A helical minibinder against a DUF7079 domain-containing protein

A phenylalanine in a surface loop was the landmark of the binding site on this target, a DUF7079 domain-containing protein from Morganellaceae. Tyrosines lay near it, and acidic residues flanked it on both sides. The binder was a helical miniprotein of 76 residues. All structures and binding changes described here were computed predictions, and none was observed in an experiment.

Target sequence: MGYSLEDKALCEALSYAFIDTEIDYAYIASVAKNYPKEHVENLFFNYVAPSCYYNTVAPIPSVIYFFDPEELHANIDSIRKRKKTAYGKLRMDLFCWYLRRKFKSEWNALRSLL

Starting binder sequence: MEEEKEKIIEEVREYMRKAIEKYADLSEGDLFDKLRRMFRGFIEYSAHRHGLDPRLADELVEEIFRRLYDEVKREQ

Structure prediction before any mutation:
């Protein structure tokens, strides 16, 4: 699946579910409603969550929890490349299975508005 | 109106401060351009949270960014 300019805008909006302040699900939904729900869910759990998770677990308080769009897109591109091998795909699928459990409530909140 | 702008500024200020620290190695011009690209979306998000429609006023987002950048740089 290609990573279009439309996908970039959607992923930027989805990244706001991973900031360290109050989450405005209505804003995120206003962008995400323009896309099929299956597509939104795929990007949320398999690309955006893993891209944002590493920054959220950094041990230093100077890490920014809202995400630089350029870093977000570079991380997503890296994930896409890792998934091109069987080993990389397996590792990412296991990690994303964990992330689905960790961020289930955030997804349910967003999904309820889609 | 001005009250909502102040709430947005207050919400974004600490993130801007941390970003300036993170990208301190950039030249002044490169830093400004980087932060402008980085914060435009977040300021639009914050404006929506505080009851403003950022799509009606790109000028509003630019004003808020400029006030934030100038304020935080003065603290340096």
């Amino acid at each position: 699946m290609g990573y279009s300019l439309e996908d970039k805008a959607l992923c930027e909006a989805l990244s706001y579910a991973f900031i360290d302040t109050e989450i405005d699900y209505a804003y995120i939904a206003s962008v995400a409603k323009n896309y099929p729900k299956e597509h939104v869910e795929n990007l949320f759990f398999n690309y955006v969550a893993p891209s944002c998770y590493y920054n959220t677990v950094a041990p230093i308080p100077s890490v920014i929890y809202f995400f630089d769009p350029e870093e977000l897109h570079a991380n997503i591109d890296s994930i896409r490349k890792r998934k091109k091998t069987a080993y990389g795909k397996l590792r990412m699928d296991l990690f994303c299975w964990y992330l689905r459990r960790k961020f289930k409530s955030e997804w349910n909140a967003l999904r309820s508005l889609l | 109106m001005e009250e909502e702008k102040e709430k947005i500024i207050e919400e974004v200020r600490e993130y801007m401060r941390k970003a300036i620290e993170k990208y301190a190695d950039l030249s002044e011009g490169d830093l400004f351009d980087k932060l402008r690209r980085m914060f435009r979306g977040f300021i639009e998000y914050s404006a929506h949270r505080h009851g403003l429609d950022p799509r009606l006023a790109d000028e509003l987002v630019e004003e808020i960014f400029r006030r934030l950048y100038d304020e935080v740089k003065r603290e340096q």

In the starting model, that phenylalanine, target F66, was surrounded by Y15 from the binder's first helix and M38, F39 and F42 from its second. On one side, binder K22, Y23, K34 and R37 met an acidic patch formed by target D68, E70 and E71. On the other, binder Y45, H48 and R49 lay along the target segment from Y16 to Y27. Each round made one or more replacements in the template, meaning the best design so far, and was compared with it.

Round 1 tested F42K, after which the binder was predicted to bind more loosely. F42, in the second helix, had packed against target Y16 and F66, and its backbone had hydrogen-bonded to Y16. The lysine variant could not be placed reliably on the target. A flexible, charged side chain was probably a poor substitute for a ring between two aromatic neighbours. The template kept F42.

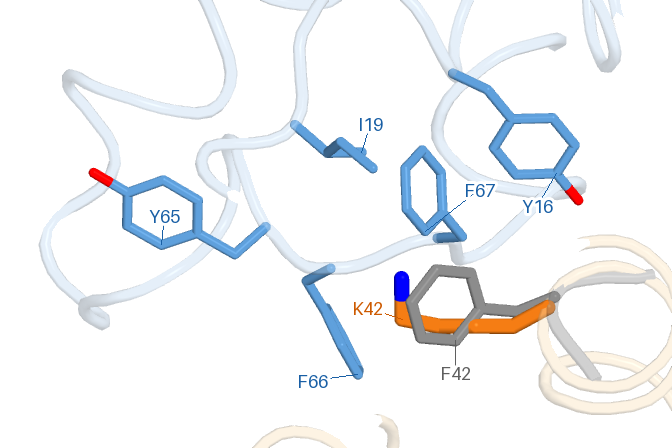
F42K near target Y16, Y65 and F66, with the old side chain in gray, the new one in orange and target residues in blue. Only one of the repeated predictions is pictured each time, with dashes for its possible hydrogen bonds; some don't hold up in repeat predictions, and the text doesn't count them.

Round 2 made the variant R55E, and predicted affinity increased. Position 55, in the third helix, had no lasting contact with the target as arginine or glutamate, although neighbouring binder P54 now rested against target Y27. The charge reversal may have acted indirectly, by changing how this end of the helix sat. R55E entered the template.

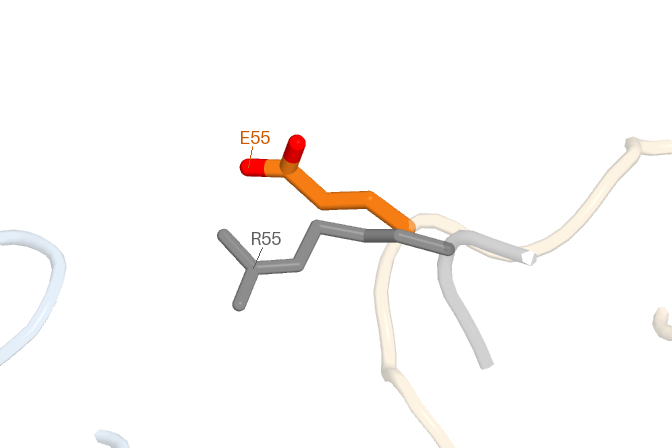
R55E, with no target residue close enough to be drawn.

In round 3, V12F/A19G/H48S greatly weakened the modelled association. V12 and A19, in the first helix, had made no persistent target contact, whereas H48, in the second, had hydrogen-bonded to target D24 and packed against A26 and Y27. The variant had no dependable binding position. Serine was probably too short to replace the histidine, glycine tends to destabilize helices, and phenylalanine added bulk, but the three effects could not be separated. None was kept.

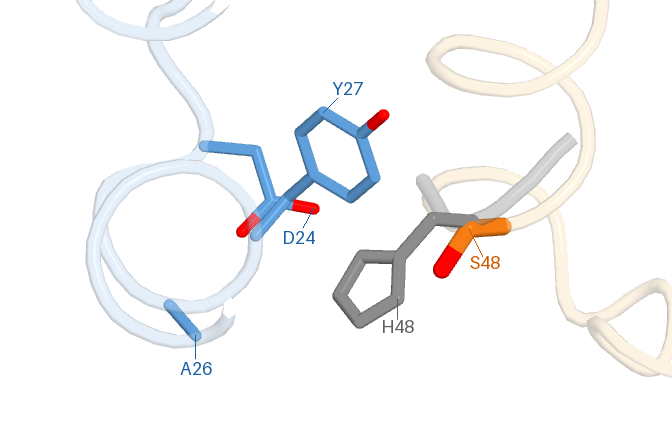
H48S beside target D24, A26 and Y27.

Round 4 tried H48N alone, and the predicted binding outlook was negative. Asparagine can donate a hydrogen bond, but it is smaller than histidine and has no ring to lay against target A26 and Y27. The model could not settle on a complex, which suggested that polarity alone was not enough here. H48 stayed.

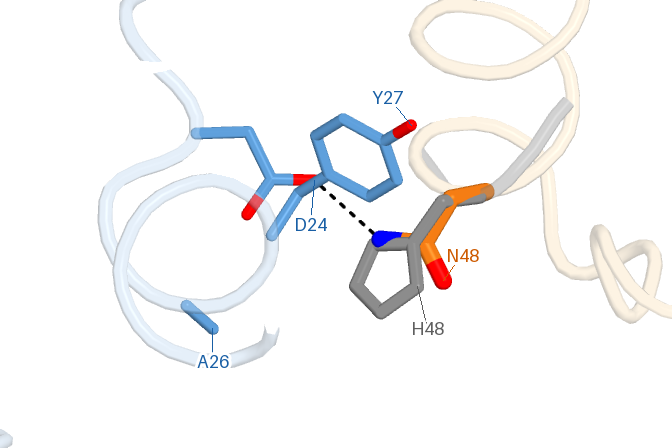
H48N next to target D24, A26 and Y27.

After A19S in round 5, the binder was expected to bind more tightly. Neither residue held a stable target contact from this first-helix position, but the binder shifted on the site. Binder F42 traded its packing on target Y16 for packing on Y65, while binder Y15 and Y23 lost their hydrogen bonds to target D20 and D68, respectively. The new seating may have suited the aromatic loop better, though the contacts did not show how serine brought it about. A19S was carried forward.

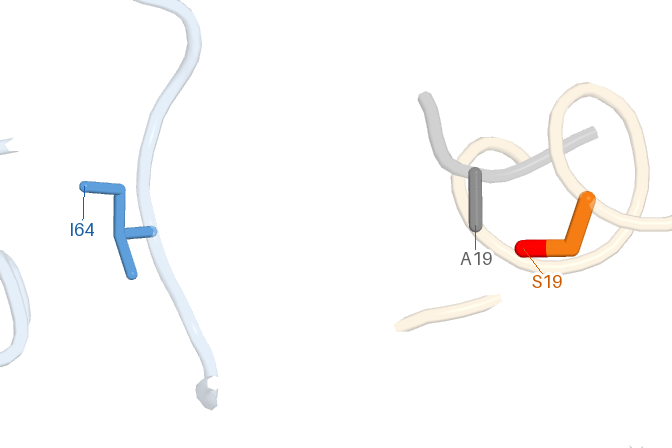
A19S with target I64 nearby.

Round 6 produced the variant F39Y, whose computed affinity rose over the template's. This second-helix residue packed on target F66 both before and after. Tyrosine preserved the ring and added a hydroxyl, which may have suited a partly solvent-exposed position, but no new target contact accounted for the gain. The template took up F39Y.

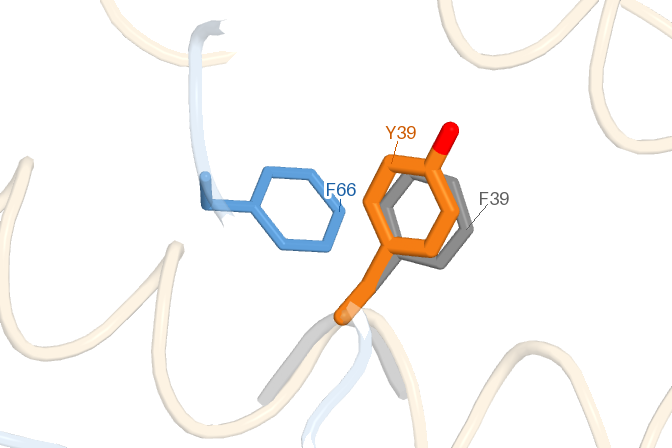
F39Y against target F66.

In round 7, A47S sharply weakened the predicted association. Position 47, in the second helix, stayed clear of the target, yet contacts moved elsewhere. Binder V12, which by now packed on target Y65, lost that contact, and so did binder F42. F42 and G41 engaged target Y16 instead, and binder Y15 reached target V63. This partly undid the rearrangement of round 5, which may have been the cost. The replacement was set aside.

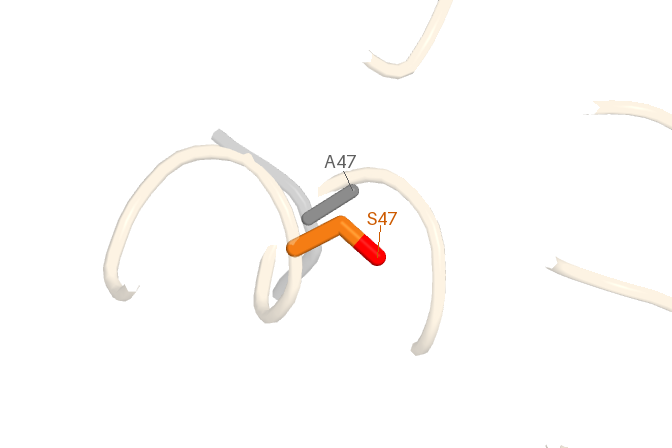
A47S, with no target residue within drawing range.

For K5I in round 8, the predicted outlook was about neutral. Position 5 lay near the start of the first helix, and neither side chain engaged the target. Exchanging a charge for a hydrophobic group there apparently mattered little, and the template retained K5.

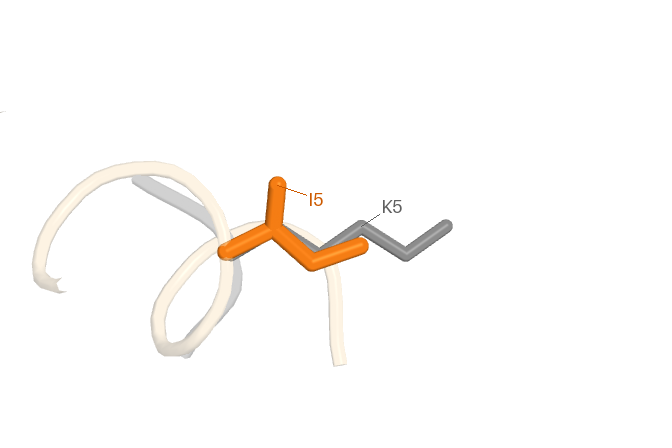
K5I, with no target residue near enough to appear.

After K22R/K34Y/E44Y in round 9, binding was predicted to be much looser. The binder shifted, and R22 formed a salt bridge with target E70, whereas K22 had paired with E71. Binder K34 had bridged to target D68 and E70, but the uncharged Y34 packed on target L5 and K8 instead. Binder Y44 hydrogen-bonded to target D24, where E44 had only grazed Y27. Binder V12 and Y15 also lost contacts with target Y65 and F66. The new contacts seemed a poor trade for the old, though no single replacement could be blamed. All three were dropped.

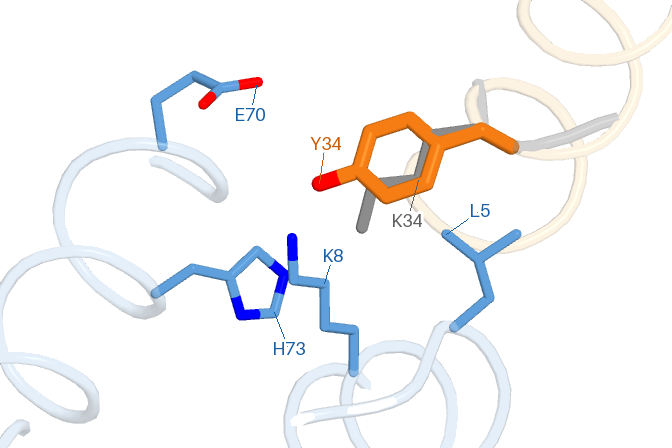
K34Y with target L5, K8, E70 and H73, the old binder laid onto the new pose.

Round 10 gave the variant E44D, and predicted affinity fell steeply. Both acids only brushed target Y27 from the second helix, and the backbone of binder G41 gained a hydrogen bond to target Y16. These contacts did not explain the loss. Aspartate is less favourable in helices than glutamate, so it may have unsettled the helix carrying much of the interface. The template was unchanged.

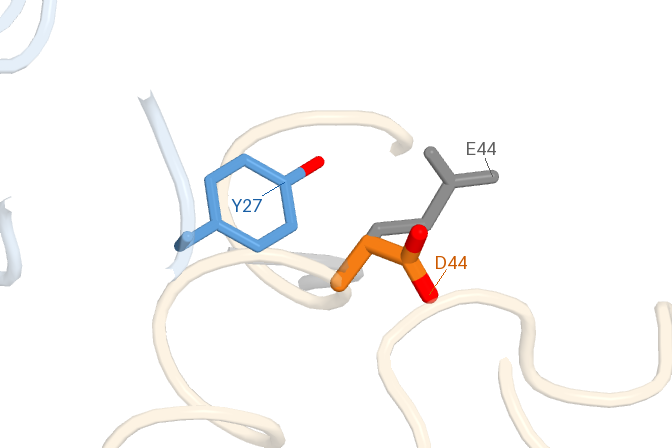
E44D close to target Y27.

In round 11, Y45I severely weakened the computed association. From the second helix, Y45 had packed against target Y16, I19, D24 and Y27 and hydrogen-bonded to the backbone of E22 and D24. No trustworthy complex emerged with isoleucine. Shorter and lacking a hydroxyl, it presumably could neither fill this pocket nor satisfy its backbone groups. Y45 remained.

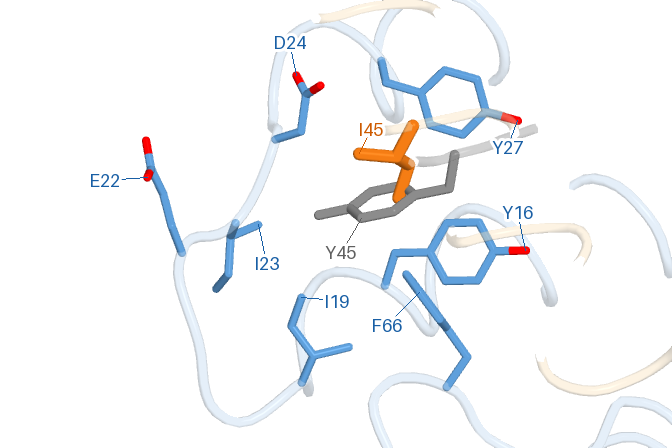
Y45I among target Y16, I19, E22, I23, D24, Y27 and F66.

Round 12 introduced V12R, with a strongly negative predicted outlook. The valine had packed on target Y65, and with arginine the binder's placement became uncertain. A long, charged side chain may not have fitted where the first helix approached that ring. The phenylalanine of round 3 had also added bulk here, although alongside other replacements. V12R was discarded.

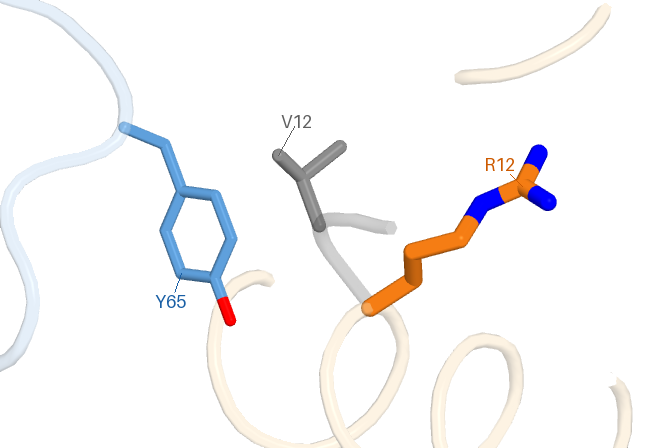
V12R beside target Y65, the variant laid onto the earlier design's pose.

After M38I in round 13, the binder was expected to bind far more loosely. M38 had reached from the second helix to pack on target F66 and D68, and the variant yielded no convincing arrangement. Isoleucine is also hydrophobic, but it branches close to the backbone and probably could not follow the same path as the slender, flexible methionine. The template kept M38.

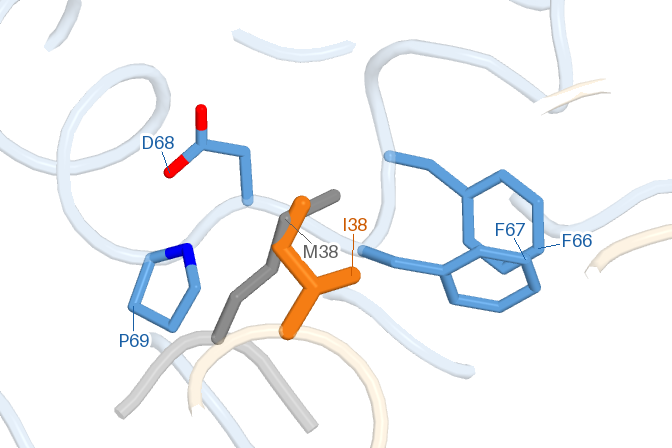
M38I alongside target F66, F67, D68 and P69.

Round 14 made the variant H48Q, and modelled affinity dropped far below the template's. Glutamine offered more reach than serine or asparagine, yet the binder again lacked a well-defined position. The likely explanation was that histidine combined a hydrogen bond to target D24 with a flat ring against A26 and Y27, which none of these substitutes could supply. H48 was retained.

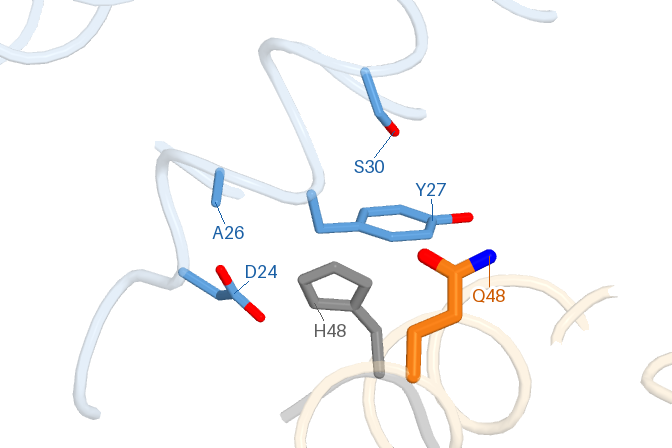
H48Q near target D24, A26, Y27 and S30, the variant laid onto the earlier design's pose.

In round 15, E11G/E44K/R49D greatly weakened the predicted association. Binder R49 had formed a salt bridge with target E22 and packed on D24. D49 made a backbone hydrogen bond to D24 but put a negative charge beside it. G11 gave up a marginal contact with target Y65, and K44 skimmed Y27 as E44 had. Binder V12, Y15 and F42 also lost contacts with target Y65 or F66, as F42 moved back onto Y16. Charge repulsion and a helix loosened by glycine were both plausible causes, but neither was isolated. The set was not adopted.

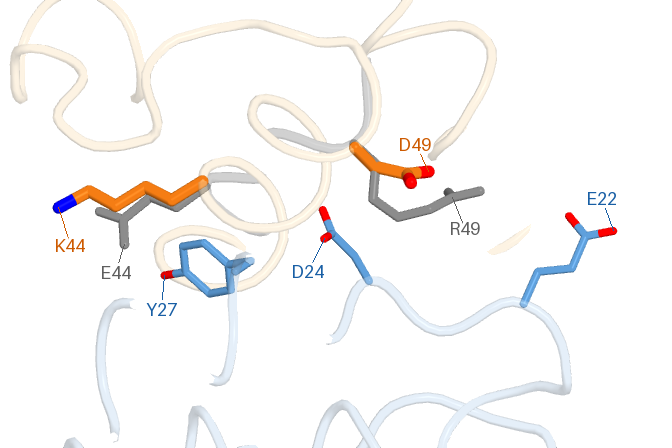
R49D and E44K with target E22, D24 and Y27.

For V12A/E44L/A47S in round 16, the predicted outlook was positive. A12 no longer packed on target Y65, L44 only grazed Y27, S47 stayed off the target, and binder R49 lost its salt bridge to target E22. The contacts thus offered no explanation. Alanine and leucine both favour helices and may have steadied the binder, but neither was tested alone. A47S had been very unfavourable by itself, so its effect either depended on its companions or was outweighed by them. All three entered the template.

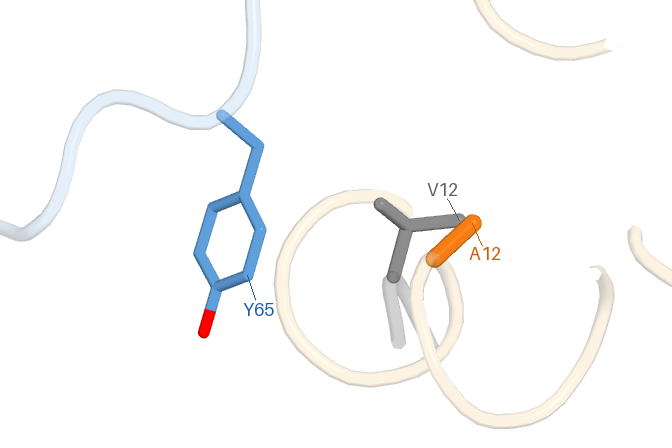
V12A next to target Y65.

After K22E in round 17, the binder was predicted to bind much more loosely. K22 had formed a salt bridge from the first helix to target E71. The glutamate made only a glancing contact with target S62, and neighbouring binder Y23 lost its hydrogen bond to E71 too. Reversing the charge opposite an acidic patch probably turned attraction into repulsion. K22 stayed.

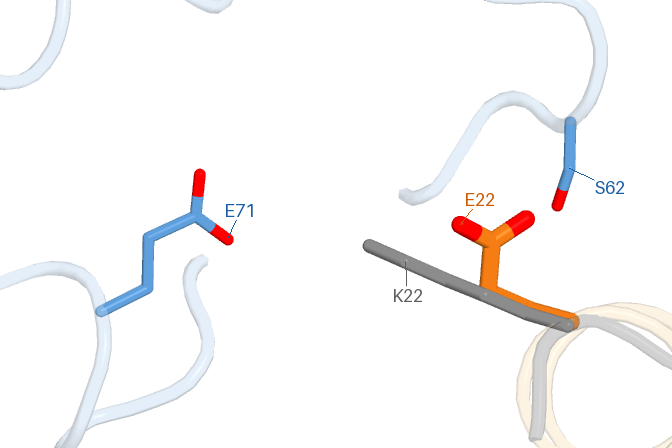
K22E with target S62 and E71.

The best design overall was the template from round 16, V12A/A19S/F39Y/E44L/A47S/R55E. It had a confidently modelled interface and was predicted to bind far better than the starting design.

Final binder sequence: MEEEKEKIIEEAREYMRKSIEKYADLSEGDLFDKLRRMYRGFILYSSHRHGLDPELADELVEEIFRRLYDEVKREQ

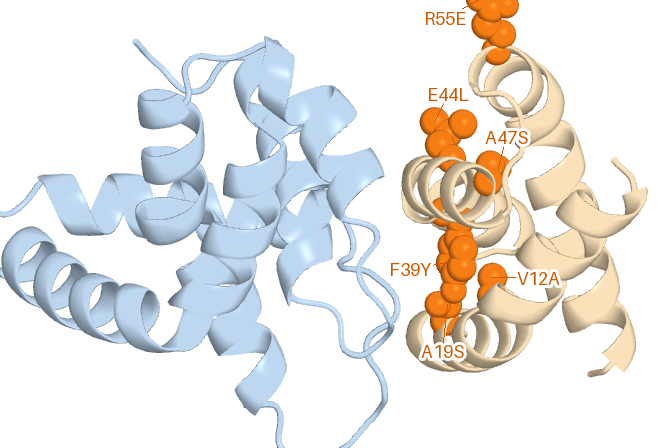
The whole final complex, with the target in pale blue, the binder in pale orange and side chains that differ from the start as orange spheres.

For this target, the predictions favoured an aromatic and hydrophobic centre. Binder Y15 and F42 packed on target Y65 and F66, joined at F66 by an unbranched methionine at 38 and a ring at 39, where tyrosine outdid phenylalanine. Toward target Y16, D24 and Y27, they favoured rings that could also hydrogen-bond, namely tyrosine at 45 and histidine at 48. The acidic patch of D68, E70 and E71 was met by lysines at 22 and 34, tyrosine at 23 and arginine at 37, although only position 22 was tested singly. Binder R49 rested on target D24, and its salt bridge appeared dispensable.

The predictions argued against lysine at 42, isoleucine at 38 or 45, ringless polar residues at 48, arginine at 12, aspartate at 44, and an acid at 22 or, less certainly, at 49. Most of the favoured replacements, including S19, E55 and the A12/L44/S47 combination, lay at or beyond the edge of the interface. The predictions therefore favoured preserving the main contacts and varying the positions around them, with each combination judged as a whole.